An arginine sits at the end of a short strand in the transketolase C-terminal domain-containing protein from Vulcanisaeta distributa. That strand, its flanking loops and a neighbouring helix form the site for a 65-residue minibinder. Every structure here is a model, and each effect on binding comes from calculation rather than experiment.

Target: MIRKIRDNVDKISRIEVRYAEDDPEAFIASYGCTARSALAAVKMLRRDGYKVGFLRLVTLWPFPENAIKNAMRGANTVIVPEMNAGYMANEFRMLGLNVVPIPKLGGEMPTPEEIYSVARGGVTS

Starting binder: PRELTEEEKVKYFKLFLNQLKKNLLPKMDDPFVIPELEYDPDEGWSFKFTIKSPNESVVIRYWVD

Computed backbone of the complex, before any changes:
């Protein structure tokens, strides 16, 4: 007999969206400790005239697929800085987005400058 | 933080709500929406939408920078 587990009943996901009112061409998506570096990178890109939005997953589970797609609507590219081998990047790939990963192994956080450099390349390609 | 005029608050509220009505709510089963406008002294104004449905529940906070 297979036991049915209802893991998502009454759970509510939380996301934050910035720089999205002008239909950005790309988003930088972050979670946890990388969020500050990601936001700093978005601000740097915006100062340089790149139309990049910011998405923060405040909670990872449940993964809010439709809300993410709504937040990104016209954008196909998501830059995903994270301190692992690409776990969040994989979730975005399953949505069919063009993912530009920035995996950082070894306990180092991606810096705003690293994120900026990768994101600028991704937007201009 | 950036100050918003009352006209800008109405503009952005309509912008975000219309986006949700067009692109998100049709994908949810009988969604319930609670909009809130909140001020943070460090971050400024945000537009929070609590959206509950049987198939997906989410809080989306939009900041205008």
């Amino acid at each position: 007999m297979i036991r049915k587990i209802r893991d998502n009943v009454d759970k509510i996901s939380r996301i934050e969206v910035r720089y999205a009112e002008d239909d950005p061409e790309a988003f930088i998506a972050s979670y946890g400790c990388t969020a500050r570096s990601a936001l700093a990178a978005v601000k740097m890109l915006r100062r340089d005239g790149y139309k990049v939005g910011f998405l923060r997953l405040v909670t990872l589970w449940p993964f809010p697929e439709n809300a993410i797609k709504n937040a990104m609507r016209g954008a196909n590219t998501v830059i995903v800085p994270e301190m692992n081998a690409g776990y969040m990047a994989n979730e975005f790939r399953m949505l069919g987005l063009n993912v530009v990963p920035i995996p950082k192994l070894g306990g180092e956080m991606p810096t705003p400058e690293e994120i900026y450099s990768v994101a600028r390349g991704g937007v201009t390609s | 933080p950036r100050e918003l005029t009352e006209e800008e608050k109405v503009k952005y509220f309509k912008l975000f709500l219309n986006q949700l009505k067009k692109n998100l709510l049709p994908k949810m089963d009988d969604p319930f929406v609670i909009p809130e406008l909140e001020y943070d002294p460090d971050e400024g104004w945000s537009f929070k939408f609590t959206i509950k449905s049987p198939n997906e529940s989410v809080v989306i906070r939009y900041w205008v920078d």

The binder's third strand pairs with target S13, I15 and V17 through backbone hydrogen bonds. Its first helix lies against target E21, N66, A67, N70 and R73, while binder E43 and D65 form salt bridges with the arginine, R18. All edits are to the binder, and each trial is compared with the reference, the best design so far.

## Trial 1: T50->Y

T50, on the binder's second strand, only grazes target I12. The edit is predicted to diminish binding sharply. No reliable bound arrangement emerges. A large ring may fit poorly where a small, strand-favoring residue sat, but so faint a contact does not explain the loss.

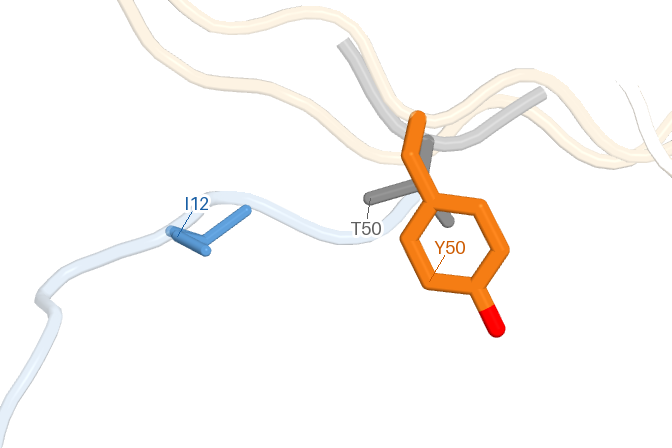
T50->Y beside target I12, with the old side chain gray, the new one orange and target residues blue. Only one of the repeated predictions is pictured each time, with dashes for its possible hydrogen bonds; some don't hold up in repeat predictions, and the text doesn't count them.

## Trial 2: Q19->N

Q19, on the binder's first helix, packs against target N70 and R73, hydrogen bonding to the backbone of N70 and to R73. Predicted binding is greatly reduced, and the model cannot place the binder with confidence. Asparagine keeps the amide but is one carbon shorter, so it probably falls short of those partners.

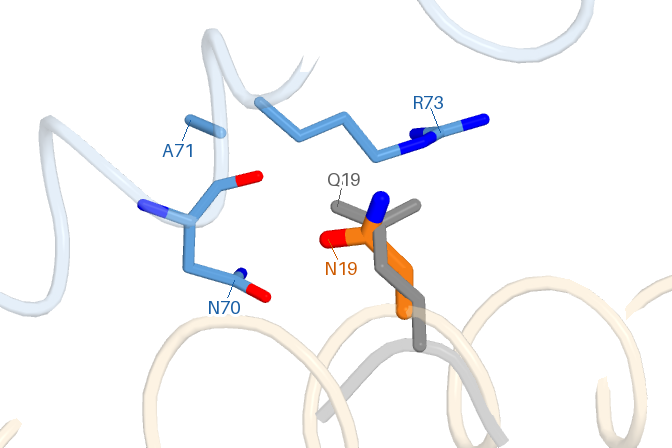
Q19->N laid onto the reference pose, near target N70, A71 and R73.

## Trial 3: Q19->L/D65->F

Binder Q19 hydrogen bonds to target N70 and R73, while the loop residue D65 pairs with target R18 and rests on Y19. The pair is predicted to diminish binding. L19 merely packs on R73, F65 hardly reaches R18, and binder E56 loses its hydrogen bond to target N66. Replacing polar partners with hydrophobic groups is the likely cost, though each edit's share is unknown.

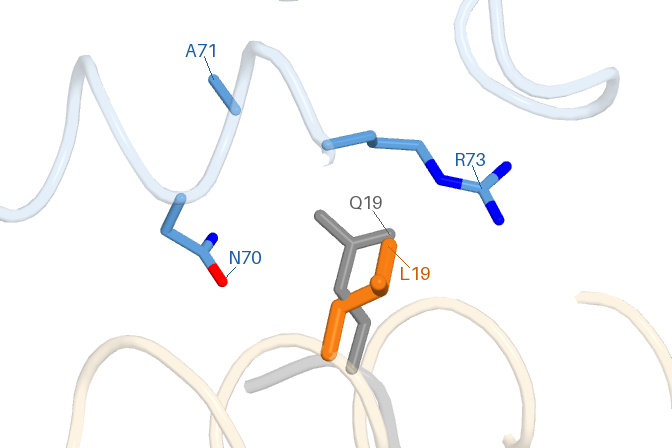
Q19->L near target N70, A71 and R73.

## Trial 4: Q19->K/K52->Q

The amide at binder 19, partner to target N70 and R73, becomes an amine, and second-strand K52, in faint contact with target I12, loses its charge. Predicted binding is much reduced, with no dependable pose. Lysine may replace the amide's hydrogen bonds poorly, but K52->Q could also be responsible.

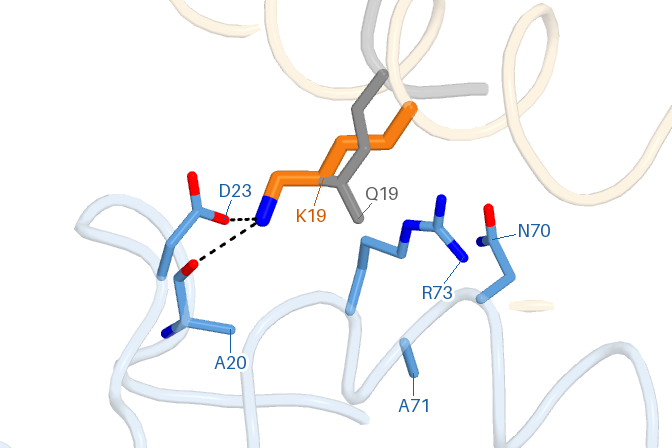
Q19->K near target A20, D23, N70 and R73.

## Trial 5: Q19->R/L24->S

Both positions lie on the binder's first helix: Q19 meets target N70 and R73, and L24 packs on N66, A67 and N70. Together the edits are predicted to diminish binding severely. The binder's placement becomes uncertain. Serine cannot fill leucine's space against the target helix, a plausible cause, although this trial cannot separate the edits.

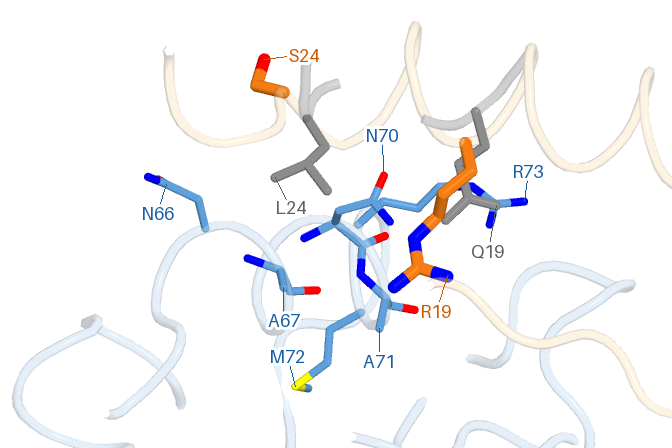
Q19->R/L24->S laid onto the reference pose, near target N66, A67, N70 and R73.

## Trial 6: I60->A/R61->I

On the binder's pairing strand, I60 packs on target I15 and A67, and R61 rests on E16 while its backbone bonds to I15 and V17. Predicted binding is reduced. I61 keeps the same contacts, but A60 no longer reaches A67. Thinner hydrophobic packing may account for this, as may the loss of a positive charge beside E16.

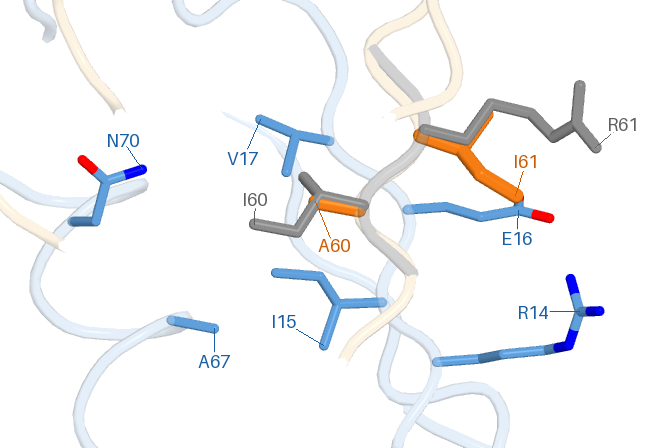
I60->A/R61->I among target I15, E16, V17 and A67.

## Trial 7: K27->M/E56->Y

Binder K27, on the first helix, packs against target N66, and E56, on the third strand, hydrogen bonds to it. The combination is predicted to diminish binding greatly, leaving no trustworthy pose. Two charged side chains become more hydrophobic beside a polar residue, which may be unfavorable, but neither edit can be singled out.

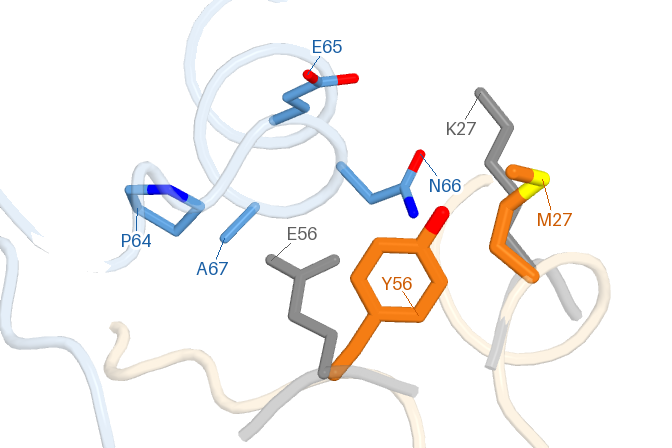
K27->M/E56->Y laid onto the reference pose, near target P64, N66 and A67.

## Trial 8: V59->E/W63->Y

Both residues belong to the binder's pairing strand. V59 packs on target I12 and R14, and W63 on R18. Predicted binding is improved, and this design becomes the reference.

The backbone pairing holds. E59 gives up I12 but forms a salt bridge with R14, while Y63 packs on both E16 and R18. Elsewhere, binder E56 loses its bond to target N66, and binder V58 its contact with A67. The new charge pair is an attractive explanation, though the tyrosine may contribute too.

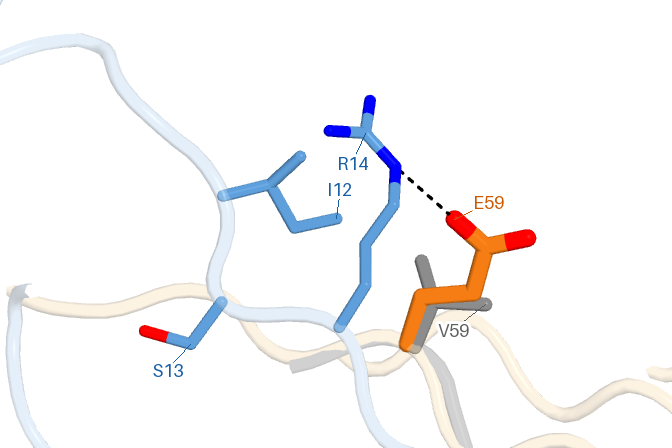
V59->E beside target I12, S13 and R14.

## Trial 9: E43->Q

E43, on the binder's second strand, forms a salt bridge with target R18. The edit is predicted to diminish binding. Q43 still hydrogen bonds to R18, but carries no charge. Since the side chains are nearly the same size, the charge itself appears to matter.

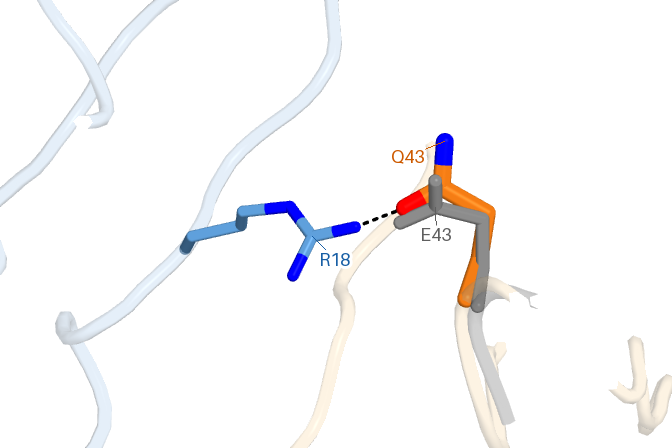
E43->Q facing target R18.

## Trial 10: L20->M/E59->Y

Binder L20, on the first helix, just brushes target N70, and E59 pairs with target R14. Predicted binding is strongly reduced, and no convincing complex forms in the model. Tyrosine cannot keep the salt bridge, and methionine might disturb the binder's own packing, so either could be at fault.

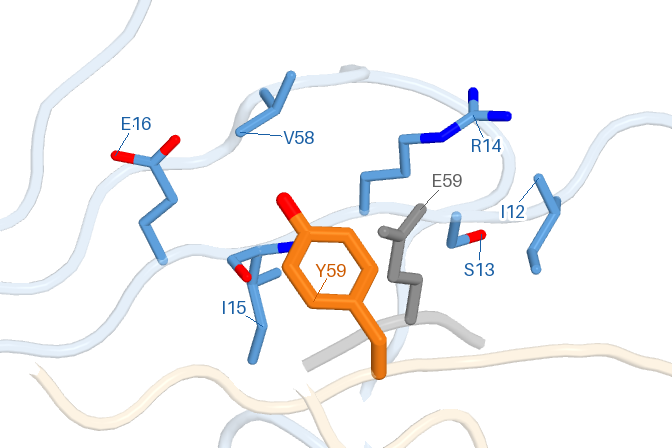
E59->Y laid onto the reference pose, near target I12, S13 and R14.

## Trial 11: E59->I/D65->N

These edits remove two binder acids: E59, paired with target R14, and D65, paired with R18 and resting on Y19. They are predicted to diminish binding. I59 packs on I12 and R14, much as the original valine did, and N65 keeps only Y19. Hydrophobic contact apparently does not repay the combined loss of the salt bridges.

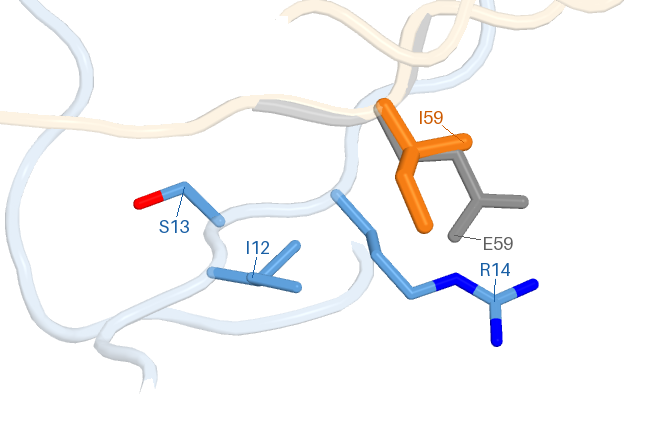
E59->I beside target I12, S13 and R14.

## Trial 12: V58->L

In the reference, binder V58 sits on the pairing strand against target S13. Predicted binding is essentially unchanged, and valine stays. L58 touches A67 instead of S13, so the longer side chain seems to trade one modest contact for another.

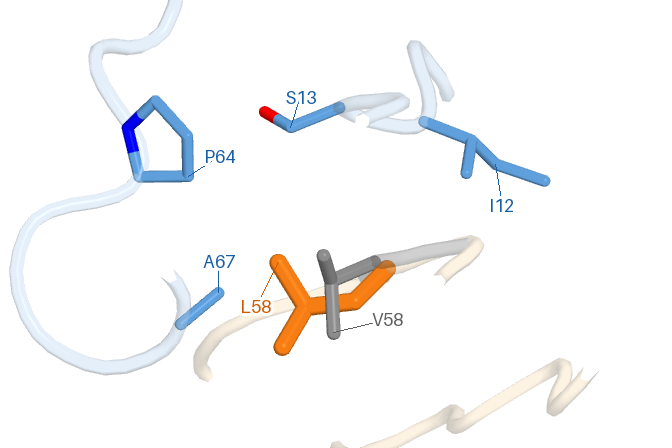
V58->L among target I12, S13, P64 and A67.

## Trial 13: Q19->R

In the current reference, binder Q19 packs on and hydrogen bonds to target R73, without its starting contacts to N70. The edit is predicted to boost binding, and it is carried forward.

R19 hydrogen bonds to the backbone of target A20 and E21, packs on E21 and R73, and forms a salt bridge with D23. Binder V58 also shifts from target S13 to A67. Arginine's reach and broad hydrogen-bonding head, which lysine lacks, probably outweigh the like charge of nearby R73. This casts suspicion on L24->S in trial 5, although that trial also lacked E59 and Y63.

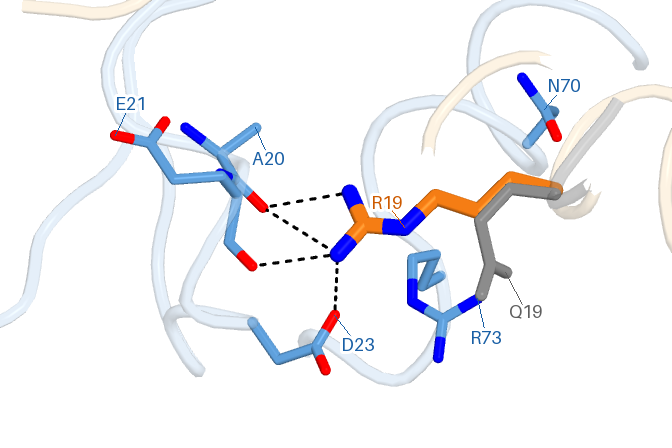
Q19->R among target A20, E21, D23 and R73.

## Trial 14: E43->D

This edit shortens the binder acid that pairs with target R18. Predicted binding is about the same, so the reference keeps glutamate. D43 preserves the salt bridge. Alongside E43->Q, this suggests that charge counts for more than length here.

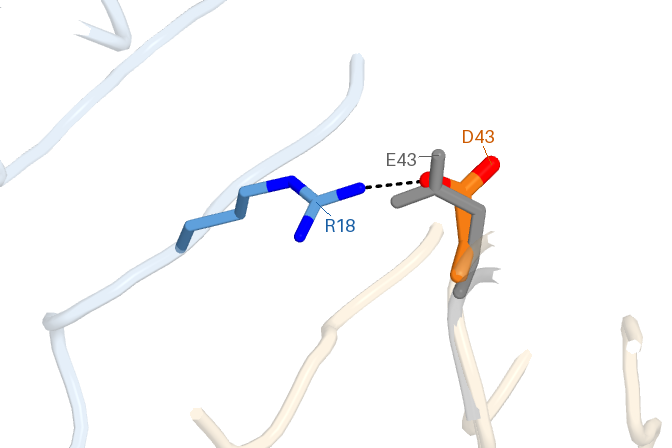
E43->D facing target R18.

## Trial 15: E43->D/S57->I

Binder E43 pairs with target R18, while S57, early in the pairing strand, packs on I12 and bonds to the backbone of S13. The edits leave predicted binding roughly unchanged and are not kept. D43 holds the salt bridge. I57 packs on target V9 and adds a backbone bond to K11, which binder E56 now touches. However, binder L24 and V58 both lose target A67, perhaps cancelling the gain.

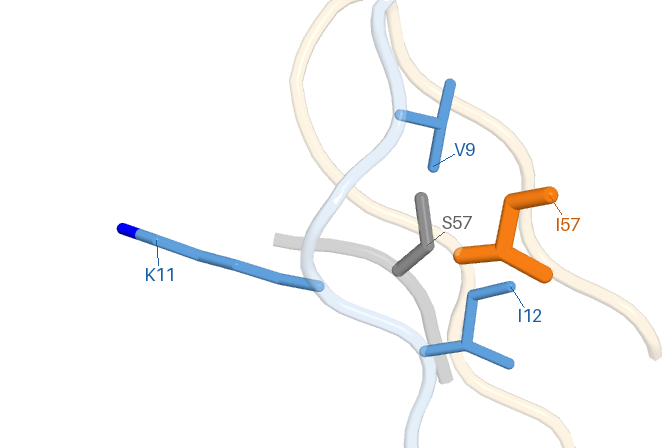
S57->I near target V9, K11 and I12.

## Trial 16: S57->I

Binder S57, the partner of target I12 and S13, is now edited alone. Predicted binding again shows no real change, and serine stays. I57 packs on V9 and I12 and extends the backbone pairing to K11, while binder L24 and V58 once more leave target A67. Extra contact at the strand's end seems to come at the expense of packing on the helix.

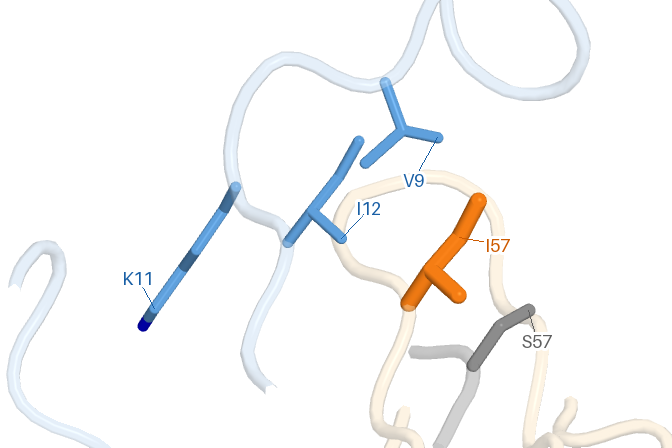
S57->I alone, near target V9, K11 and I12.

## Trial 17: E59->Y

Binder E59 packs on target R14 and forms a salt bridge with it. Predicted binding is sharply reduced. Y59 keeps the backbone pairing and packs on I12 and R14, but the salt bridge is gone. Binder E56 and S57 gain contact with target K11, yet S57 loses I12, L24 and V58 lose A67, and binder K27 approaches the like-charged target K69. The lost charge pair and a bulk-induced shift probably both count, and this edit could suffice to explain trial 10.

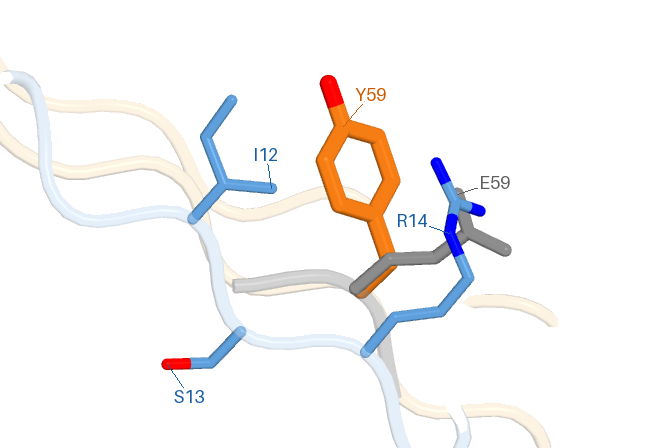
E59->Y beside target I12, S13 and R14.

## What this target wants

The best design is the reference from trial 13, carrying Q19->R/V59->E/W63->Y. Its predicted binding is greatly improved over the start, and its interface is modelled with confidence.

Final binder: PRELTEEEKVKYFKLFLNRLKKNLLPKMDDPFVIPELEYDPDEGWSFKFTIKSPNESVEIRYYVD

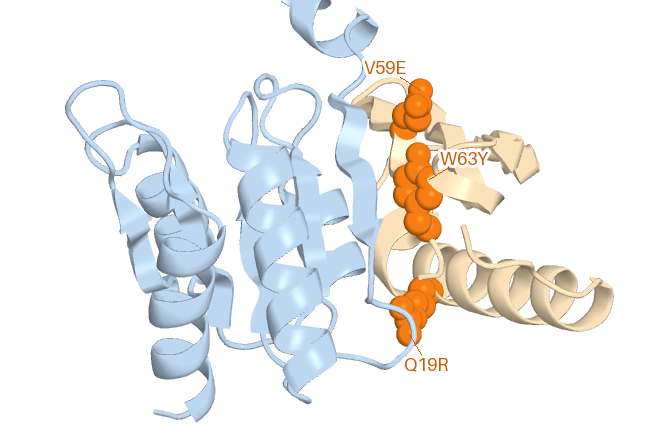
The final complex, with the target pale blue, the binder pale orange and side chains that differ from the start as orange spheres.

The predictions favor a binder strand that pairs with target S13, I15 and V17, with acids placed to meet the target's arginines: glutamate at binder 59 for R14, and either glutamate or aspartate at 43 for R18. Binder D65 also pairs with R18, and Y63 packs on target E16 and R18, though neither is tested alone. At binder 19, arginine is favored, reaching the target's A20, E21 and D23 loop.

Hydrophobic side chains at binder 24, 58 and 60 cover target A67 and its surroundings. Leucine serves as well as valine at 58, and isoleucine at 57 is tolerated without benefit. Binder Y12, L15 and F16 pack on target E21, and Y62 meets V17 and N70, but these positions are never varied.

The predictions argue against neutralizing the acid at binder 43, asparagine at 19, and tyrosine at 50 or 59. Paired edits also suggest, less firmly, avoiding small side chains at 24 and 60, the loss of the acid at 65, and hydrophobic replacements at 27 and 56.